Biochemist: The target is a DUF3791 domain-containing protein from Clostridia: MINEKEMDFVVYCVENLANYINEDSVKVFDLLDENELIEGYILKFYDILHTQGKVWIVEDLVEQLEKSGCDEYVSK

The starting binder is a nanobody: QVQLVESGGGLVQAGGSLRLSCAASGFIFGLYINWWYRQAPGKEREWVAAILSGKRFTWYADSVKGRFTISRDNAKNTVYLQMNSLKPEDTAVYYCNVRRITDDFDPYDYWGQGTQVTVSA

Predicted starting complex, target first:
Amino acid sequence: MINEKEMDFVVYCVENLANYINEDSVKVFDLLDENELIEGYILKFYDILHTQGKVWIVEDLVEQLEKSGCDEYVSK
Amino acid sequence: QVQLVESGGGLVQAGGSLRLSCAASGFIFGLYINWWYRQAPGKEREWVAAILSGKRFTWYADSVKGRFTISRDNAKNTVYLQMNSLKPEDTAVYYCNVRRITDDFDPYDYWGQGTQVTVSA
């Protein structure tokens, strides 16, 4: 079952990615969710991802979006 | 400054329903989570339901799943907790919370004062 720490981590990932690509957090959440990266990636691999540093996570999420064909949103 | 005010608590018979409201004053920027927590006498505060701001992405504790529904009215800046099929073990003070996480993982919490829910057998 998803717990408080996992839910907080989702928001943390979204906020950091939004800052990195200079975009609105709500739009970044939608982008990740539309590509099944909220439940299918961030939450699924929480145990591994939450141990990584901020820069690593942001770069990894950019890579996941690029794999999903979202290059024009994240390449800044 | 954000202030949260809960309402809608009261005394209800088992099997009944209540709807709690949490009105927020002030503006909260960005992405945040609205939570409902509850605390029964002598017990630890526990989360019950959550909704992500501006989205319909919701979570429920196993103990209330299927009976409680969290929702948000953005125009009124108000979060609701619809509680159906209430049981005596749902008796608690219910608290509204807004939690925001910054990019430095530095959480803010805003708490309401709580509203009492009492479910009699």
């Amino acid at each position: 079952m998803i717990n408080e720490k996992e839910m907080d981590f989702v928001v943390y990932c979204v906020e950091n990615l939004a800052n990195y690509i200079n975009e609105d957090s709500v739009k970044v959440f939608d982008l990740l969710d539309e590509n099944e990266l909220i439940e299918g990636y961030i939450l699924k691999f929480y145990d591994i991802l939450h141990t990584q540093g901020k820069v690593w996570i942001v770069e990894d999420l950019v890579e996941q979006l690029e794999k999903s064909g979202c290059d024009e949103y994240v390449s800044k | 400054q954000v202030q949260l005010v809960e309402s809608g608590g009261g005394l209800v018979q088992a099997g009944g329903s209540l709807r709690l409201s949490c009105a927020a004053s002030g503006f909260i920027f960005g992405l945040y989570i609205n939570w409902w927590y509850r605390q029964a006498p002598g017990k630890e505060r526990e989360w019950v339901a959550a909704i992500l701001s501006g989205k319909r992405f919701t979570w429920y504790a196993d103990s209330v799943k299927g009976r409680f529904t969290i929702s948000r009215d953005n125009a009124k800046n108000t979060v609701y907790l619809q509680m159906n099929s209430l049981k005596p073990e749902d008796t608690a003070v219910y608290y509204c919370n807004v939690r925001r996480i910054t990019d430095d993982f530095d959480p803010y919490d805003y708490w309401g004062q709580g509203t009492q829910v009492t479910v009699s057998a």

How does it sit?

Structural biologist: All structures and binding changes here are computed predictions, not observations. Numbering is sequential along each chain, without an antibody scheme. Binder L31, I33, L52 and F57, in CDR1 and CDR2, cover a hydrophobic patch that includes target M7, V11, V14 and F29. Framework Y37 hydrogen-bonds to target E4, while CDR3 lies along target D8 and Y12. Binder R99 forms salt bridges with target E4 and D8, and binder D104 with target K54.

Biochemist: Explain what L31F, L52Y and F105W together do to binding.

Structural biologist: They leave predicted binding about unchanged, so the start remains the working design. The pose shifts: F31 leaves the hydrophobic patch for target E15, Y52 hydrogen-bonds to that glutamate, and W105 has no stable partner. Gains and losses may cancel.

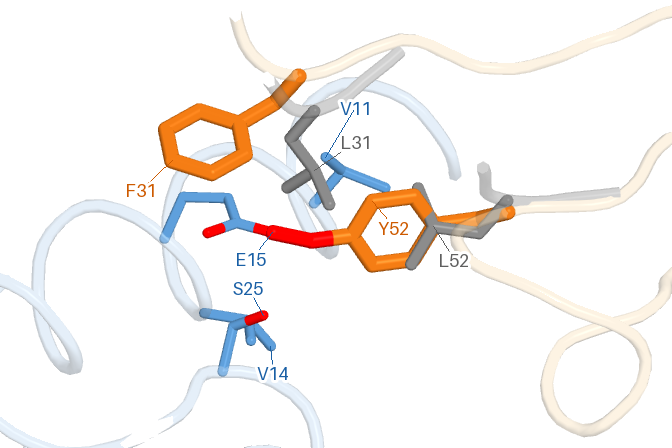
L31F and L52Y near target V11, V14 and E15, with the old binder overlaid on the new pose, old side chains gray, new ones orange and target residues blue. Only one of the repeated predictions is pictured each time, with dashes for its possible hydrogen bonds; the text counts only contacts that most of the models share.

Biochemist: Is the L31Y, L52I variant better, worse or the same?

Structural biologist: Worse, by prediction. Both leucines lay against target F29, but the variant cannot be placed reliably, so contacts cannot explain the loss.

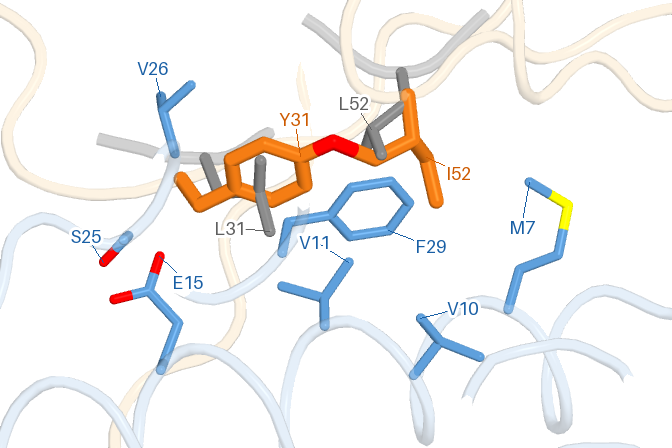
L31Y and L52I near target V11, E15 and F29.

Biochemist: Evaluate the effect of F105G on affinity.

Structural biologist: No discernible effect is predicted, and it is not kept. Removing this CDR3 ring gives up packing against target D8 and Y12. A new salt bridge from binder R56 to target D33 may compensate.

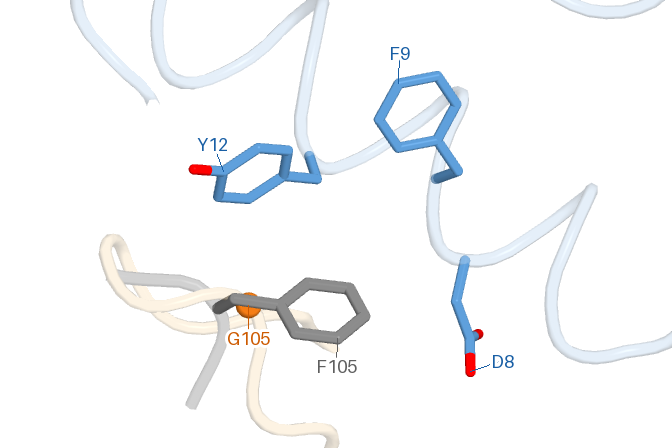
F105G beside target D8, F9 and Y12.

Biochemist: True or false: the G54A variant binds less tightly than the working design.

Structural biologist: False; it is predicted to bind more tightly and is carried forward. The CDR2 glycine had no lasting contact, whereas alanine's methyl reaches target V26, plausibly filling a small hydrophobic gap. CDR3 contacts also rearrange.

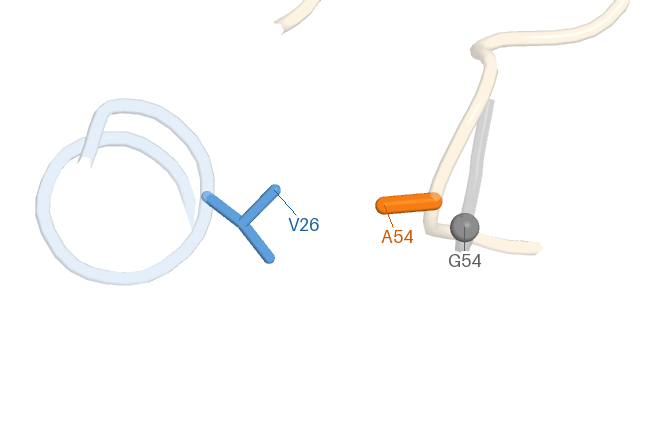
G54A beside target V26.

Biochemist: Might a variant with L52V, I101V and D103P bind more poorly?

Structural biologist: No; it is expected to bind better and becomes the working design. V52 still meets target F29. In CDR3, V101 touches target D8, V11 and Y12, where isoleucine had retained only D8. P103 trades aspartate's hydrogen bond to target Y12 for backbone bonds to target N16 and K54. Proline may steady the loop, but the three contributions cannot be separated.

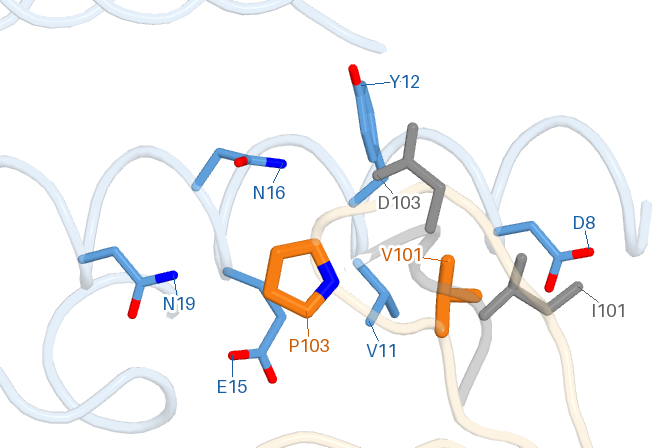
D103P and I101V near target D8, V11, Y12 and N16, with the old binder overlaid on the new pose.

Biochemist: Where does the G30E, F105S variant land relative to the working design?

Structural biologist: Far below it in predicted binding. E30 brings negative charge in CDR1 close to target D24, and S105 loses the ring's packing against target D8, F9 and Y12. Either could hurt.

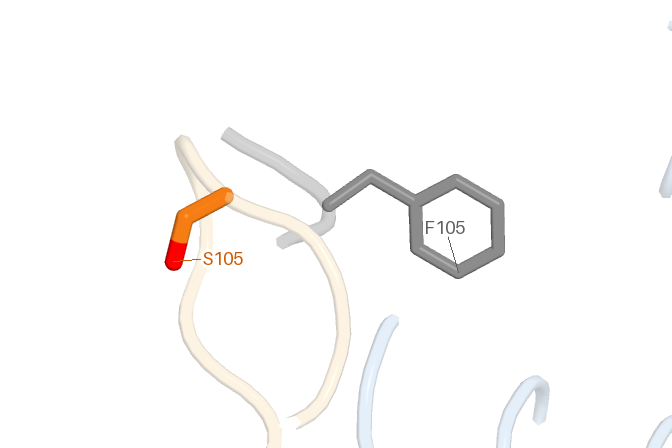
F105S, with the old binder overlaid on the new pose and no target residue near enough to draw.

Biochemist: Explain what K55G does to binding.

Structural biologist: It impairs predicted binding. This CDR2 lysine rested on target D30, bonded to it through the backbone and formed a salt bridge with target E34. Glycine keeps none of that, which probably explains the decline.

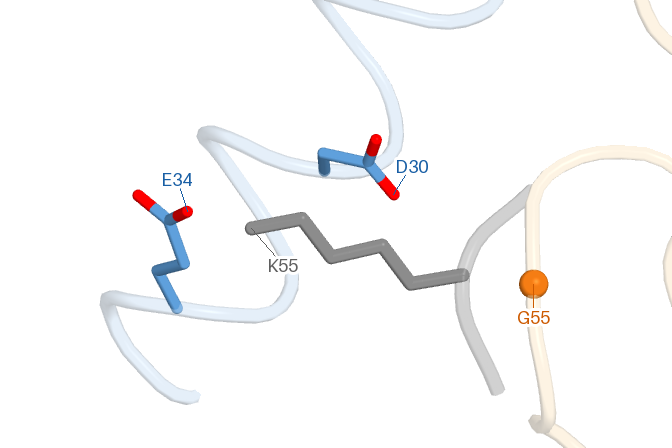
K55G beside target D30 and E34.

Biochemist: Is a variant with S53K, A54Y, R99P and D104V better, worse or the same?

Structural biologist: Far worse in the predictions, with no trustworthy pose. It removes the side chains that formed salt bridges to target D8 and K54, and adds bulk where CDR2 approached target V26 and F29. Which matters most is unclear.

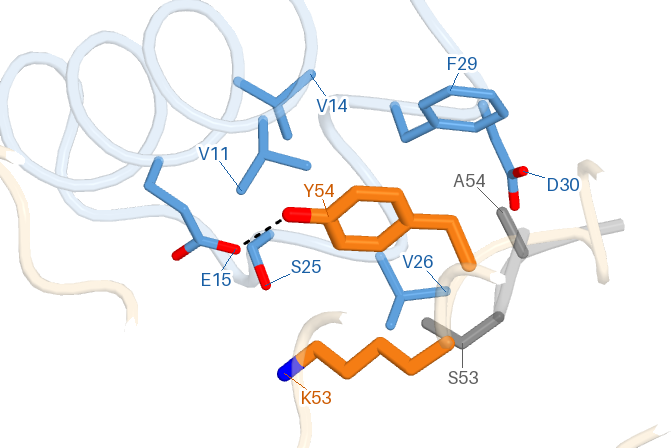
A54Y and S53K near target S25, V26 and F29.

Biochemist: Evaluate the effect of A54V with V101I on affinity.

Structural biologist: Predicted affinity falls sharply. I101 keeps valine's partners, while V54 meets target V26 instead of F29, and binder F57 loses target I2. Branching at 54 may displace CDR2, although neither substitution is isolated.

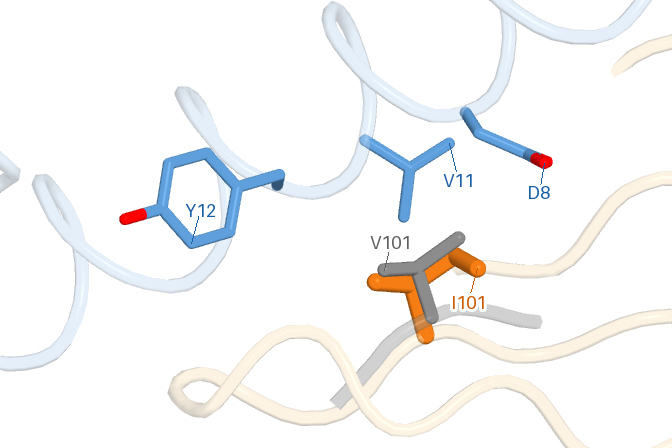
V101I beside target D8, V11 and Y12.

Biochemist: True or false: the F57L variant binds less tightly.

Structural biologist: True, weaker binding is predicted. In CDR2, leucine keeps target F29, I38 and E39 and adds D33, but misses I2 and M7. It seems too small to span the surface the ring covered.

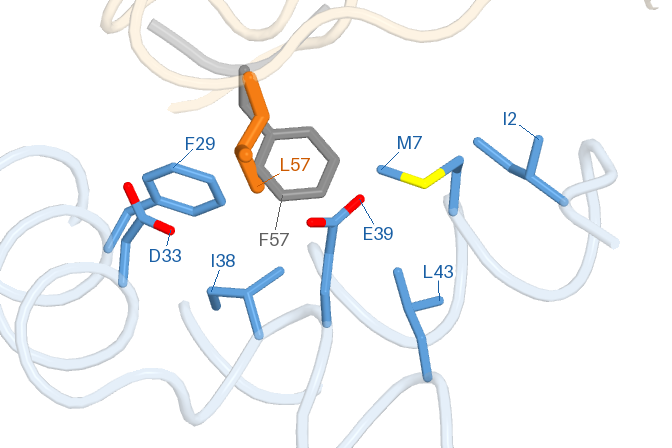
F57L among target I2, M7, F29, I38 and E39.

Biochemist: Might the L31I variant bind more poorly?

Structural biologist: Yes, poorer binding is expected. Isoleucine retains target V14 and F29 but loses V11 while picking up V26, and binder A54 comes off target F29. Since these side chains are isomers, shape appears to matter as well as hydrophobicity.

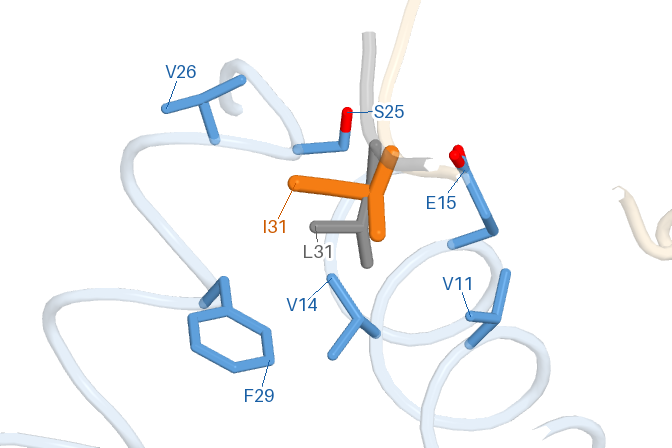
L31I among target V11, V14, V26 and F29.

Biochemist: Where does the L31V, V52A, F57Y variant land?

Structural biologist: Far below the working design, as modelled. A52 still touches target F29, but V31 merely grazes target V26. Y57 hydrogen-bonds to target D33 and loses target I2, M7, F29 and I38. Uncovering so much hydrophobic surface is the likely cost.

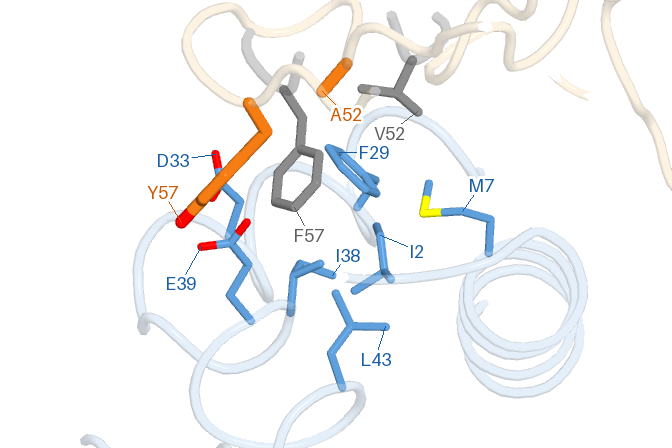
F57Y and V52A near target M7, F29, D33 and E39.

Biochemist: Explain what V101W does to binding.

Structural biologist: It greatly impairs predicted binding. Tryptophan keeps target D8 and V11 but loses Y12, and CDR2 contacts with target I2, F29 and E34 disappear. The large ring may push the binder out of position.

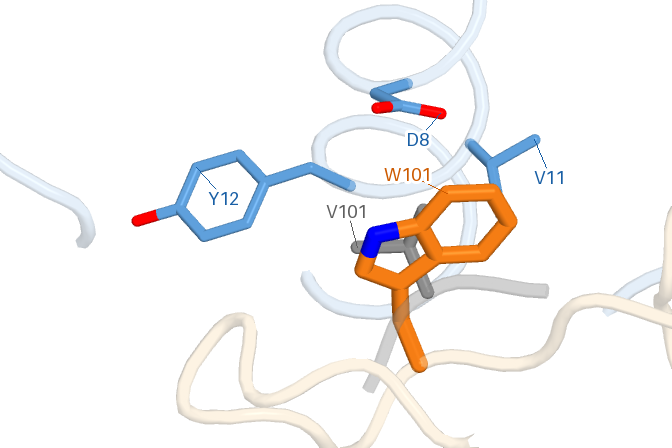
V101W beside target D8, V11 and Y12.

Biochemist: Is a variant with K55G, R56G, F57G and P107K better, worse or the same?

Structural biologist: Better in predicted binding, and all four are carried forward. The glycines give up K55's salt bridge and F57's broad packing. In CDR3, K107 keeps proline's contact with target D8 and takes over binder R99's salt bridge to it. Binder W35 gains target I2, and binder W59 hydrogen-bonds to target E39. Perhaps a trimmed, flexible CDR2 lets its neighbours settle better. K55G alone was unfavorable, so the combination matters.

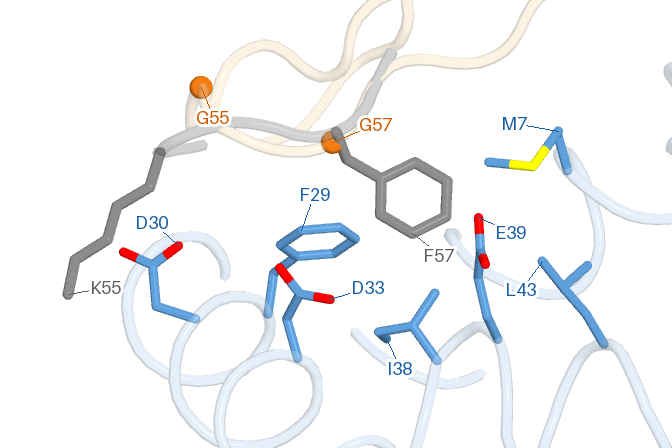
F57G and K55G near target F29, D30, I38 and E39.

Biochemist: Evaluate the effect of L31S on affinity.

Structural biologist: Computed affinity drops steeply. Serine hydrogen-bonds to target E15 and S25 but abandons V11, V14 and F29. Polar bonds must compete with water, and here they apparently cannot replace hydrophobic burial.

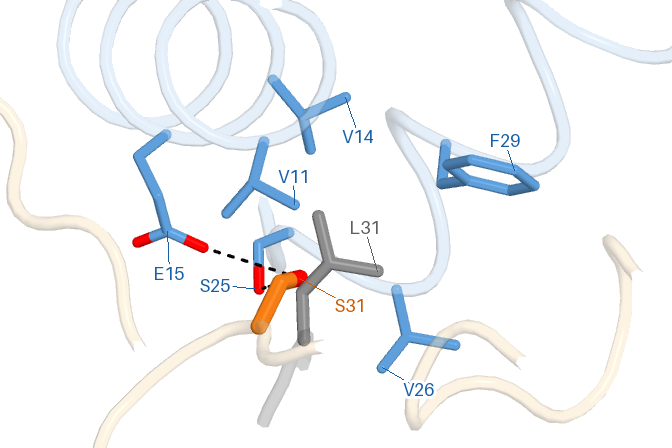
L31S among target V11, V14, E15, S25 and F29.

Biochemist: True or false: the V52Y, P103K variant binds less tightly.

Structural biologist: False; tighter binding is predicted, making it the working design. Valine touched only target F29, whereas Y52 also covers target M7, V10 and V11 and hydrogen-bonds to M7's backbone. K103 preserves proline's backbone bonds and adds packing against target N16 and N19, despite the like charge of target K54 nearby. Tyrosine may use room vacated by binder F57, which was present in the earlier L52Y variant, but either substitution could supply the gain.

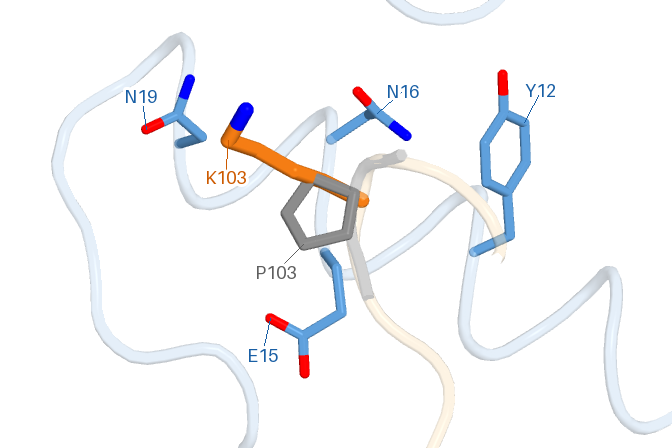
P103K beside target Y12, E15, N16 and N19.

Biochemist: Might F105G give poorer binding in this working design?

Structural biologist: Yes, poorer binding is expected, so phenylalanine stays. Its ring lay against target D8, F9 and Y12; glycine only brushes Y12. This substitution was neutral in the starting design, possibly because the ring did not yet reach target F9 and binder R56 could compensate.

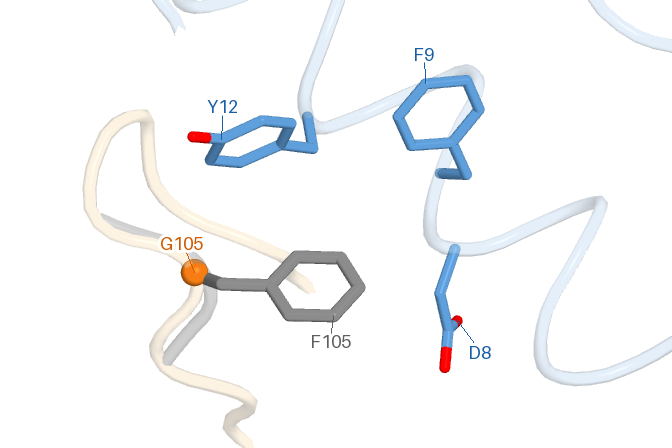
F105G near target D8, F9 and Y12.

Biochemist: Which design is best overall?

Structural biologist: The one carrying L52Y, G54A, K55G, R56G, F57G, I101V, D103K and P107K. Its interface is modelled confidently, and it is predicted to bind far better than the start: QVQLVESGGGLVQAGGSLRLSCAASGFIFGLYINWWYRQAPGKEREWVAAIYSAGGGTWYADSVKGRFTISRDNAKNTVYLQMNSLKPEDTAVYYCNVRRVTKDFDKYDYWGQGTQVTVSA

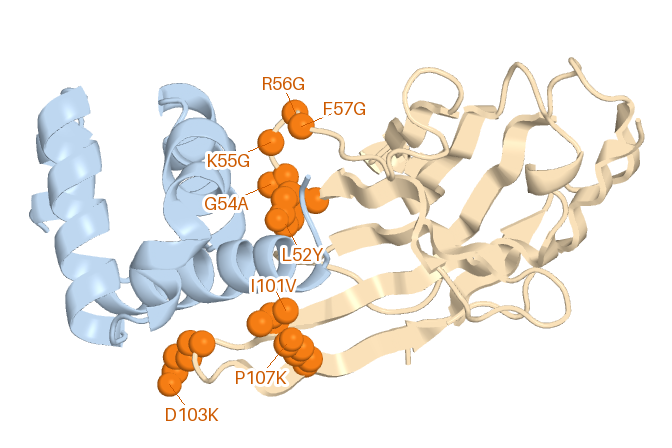
The final complex, with the target pale blue, the binder pale orange and side chains that differ from the start as orange spheres.

Biochemist: What does this target want from a binder?

Structural biologist: The predictions favor well-fitted hydrophobic cover for target M7, V11, V14 and F29: leucine at binder position 31, alanine at 54, and tyrosine at 52 alongside glycines at 55 to 57. Binder I33, W35, Y37, W47 and W59 complete that face, though none was varied.

In CDR3, they favor compact valine at 101 and phenylalanine at 105 against target D8 and Y12, with the backbone at 103 bonding to target N16 and K54. Complementary charges accompany this packing: binder R99 and K107 toward target D8, and binder D104 toward target K54.

They disfavor a small polar or beta-branched residue at binder position 31, a bulky ring at 101, and trimming 55 or 57 alone. On evidence from combined substitutions only, they also caution against an acid at 30 and against enlarging alanine 54.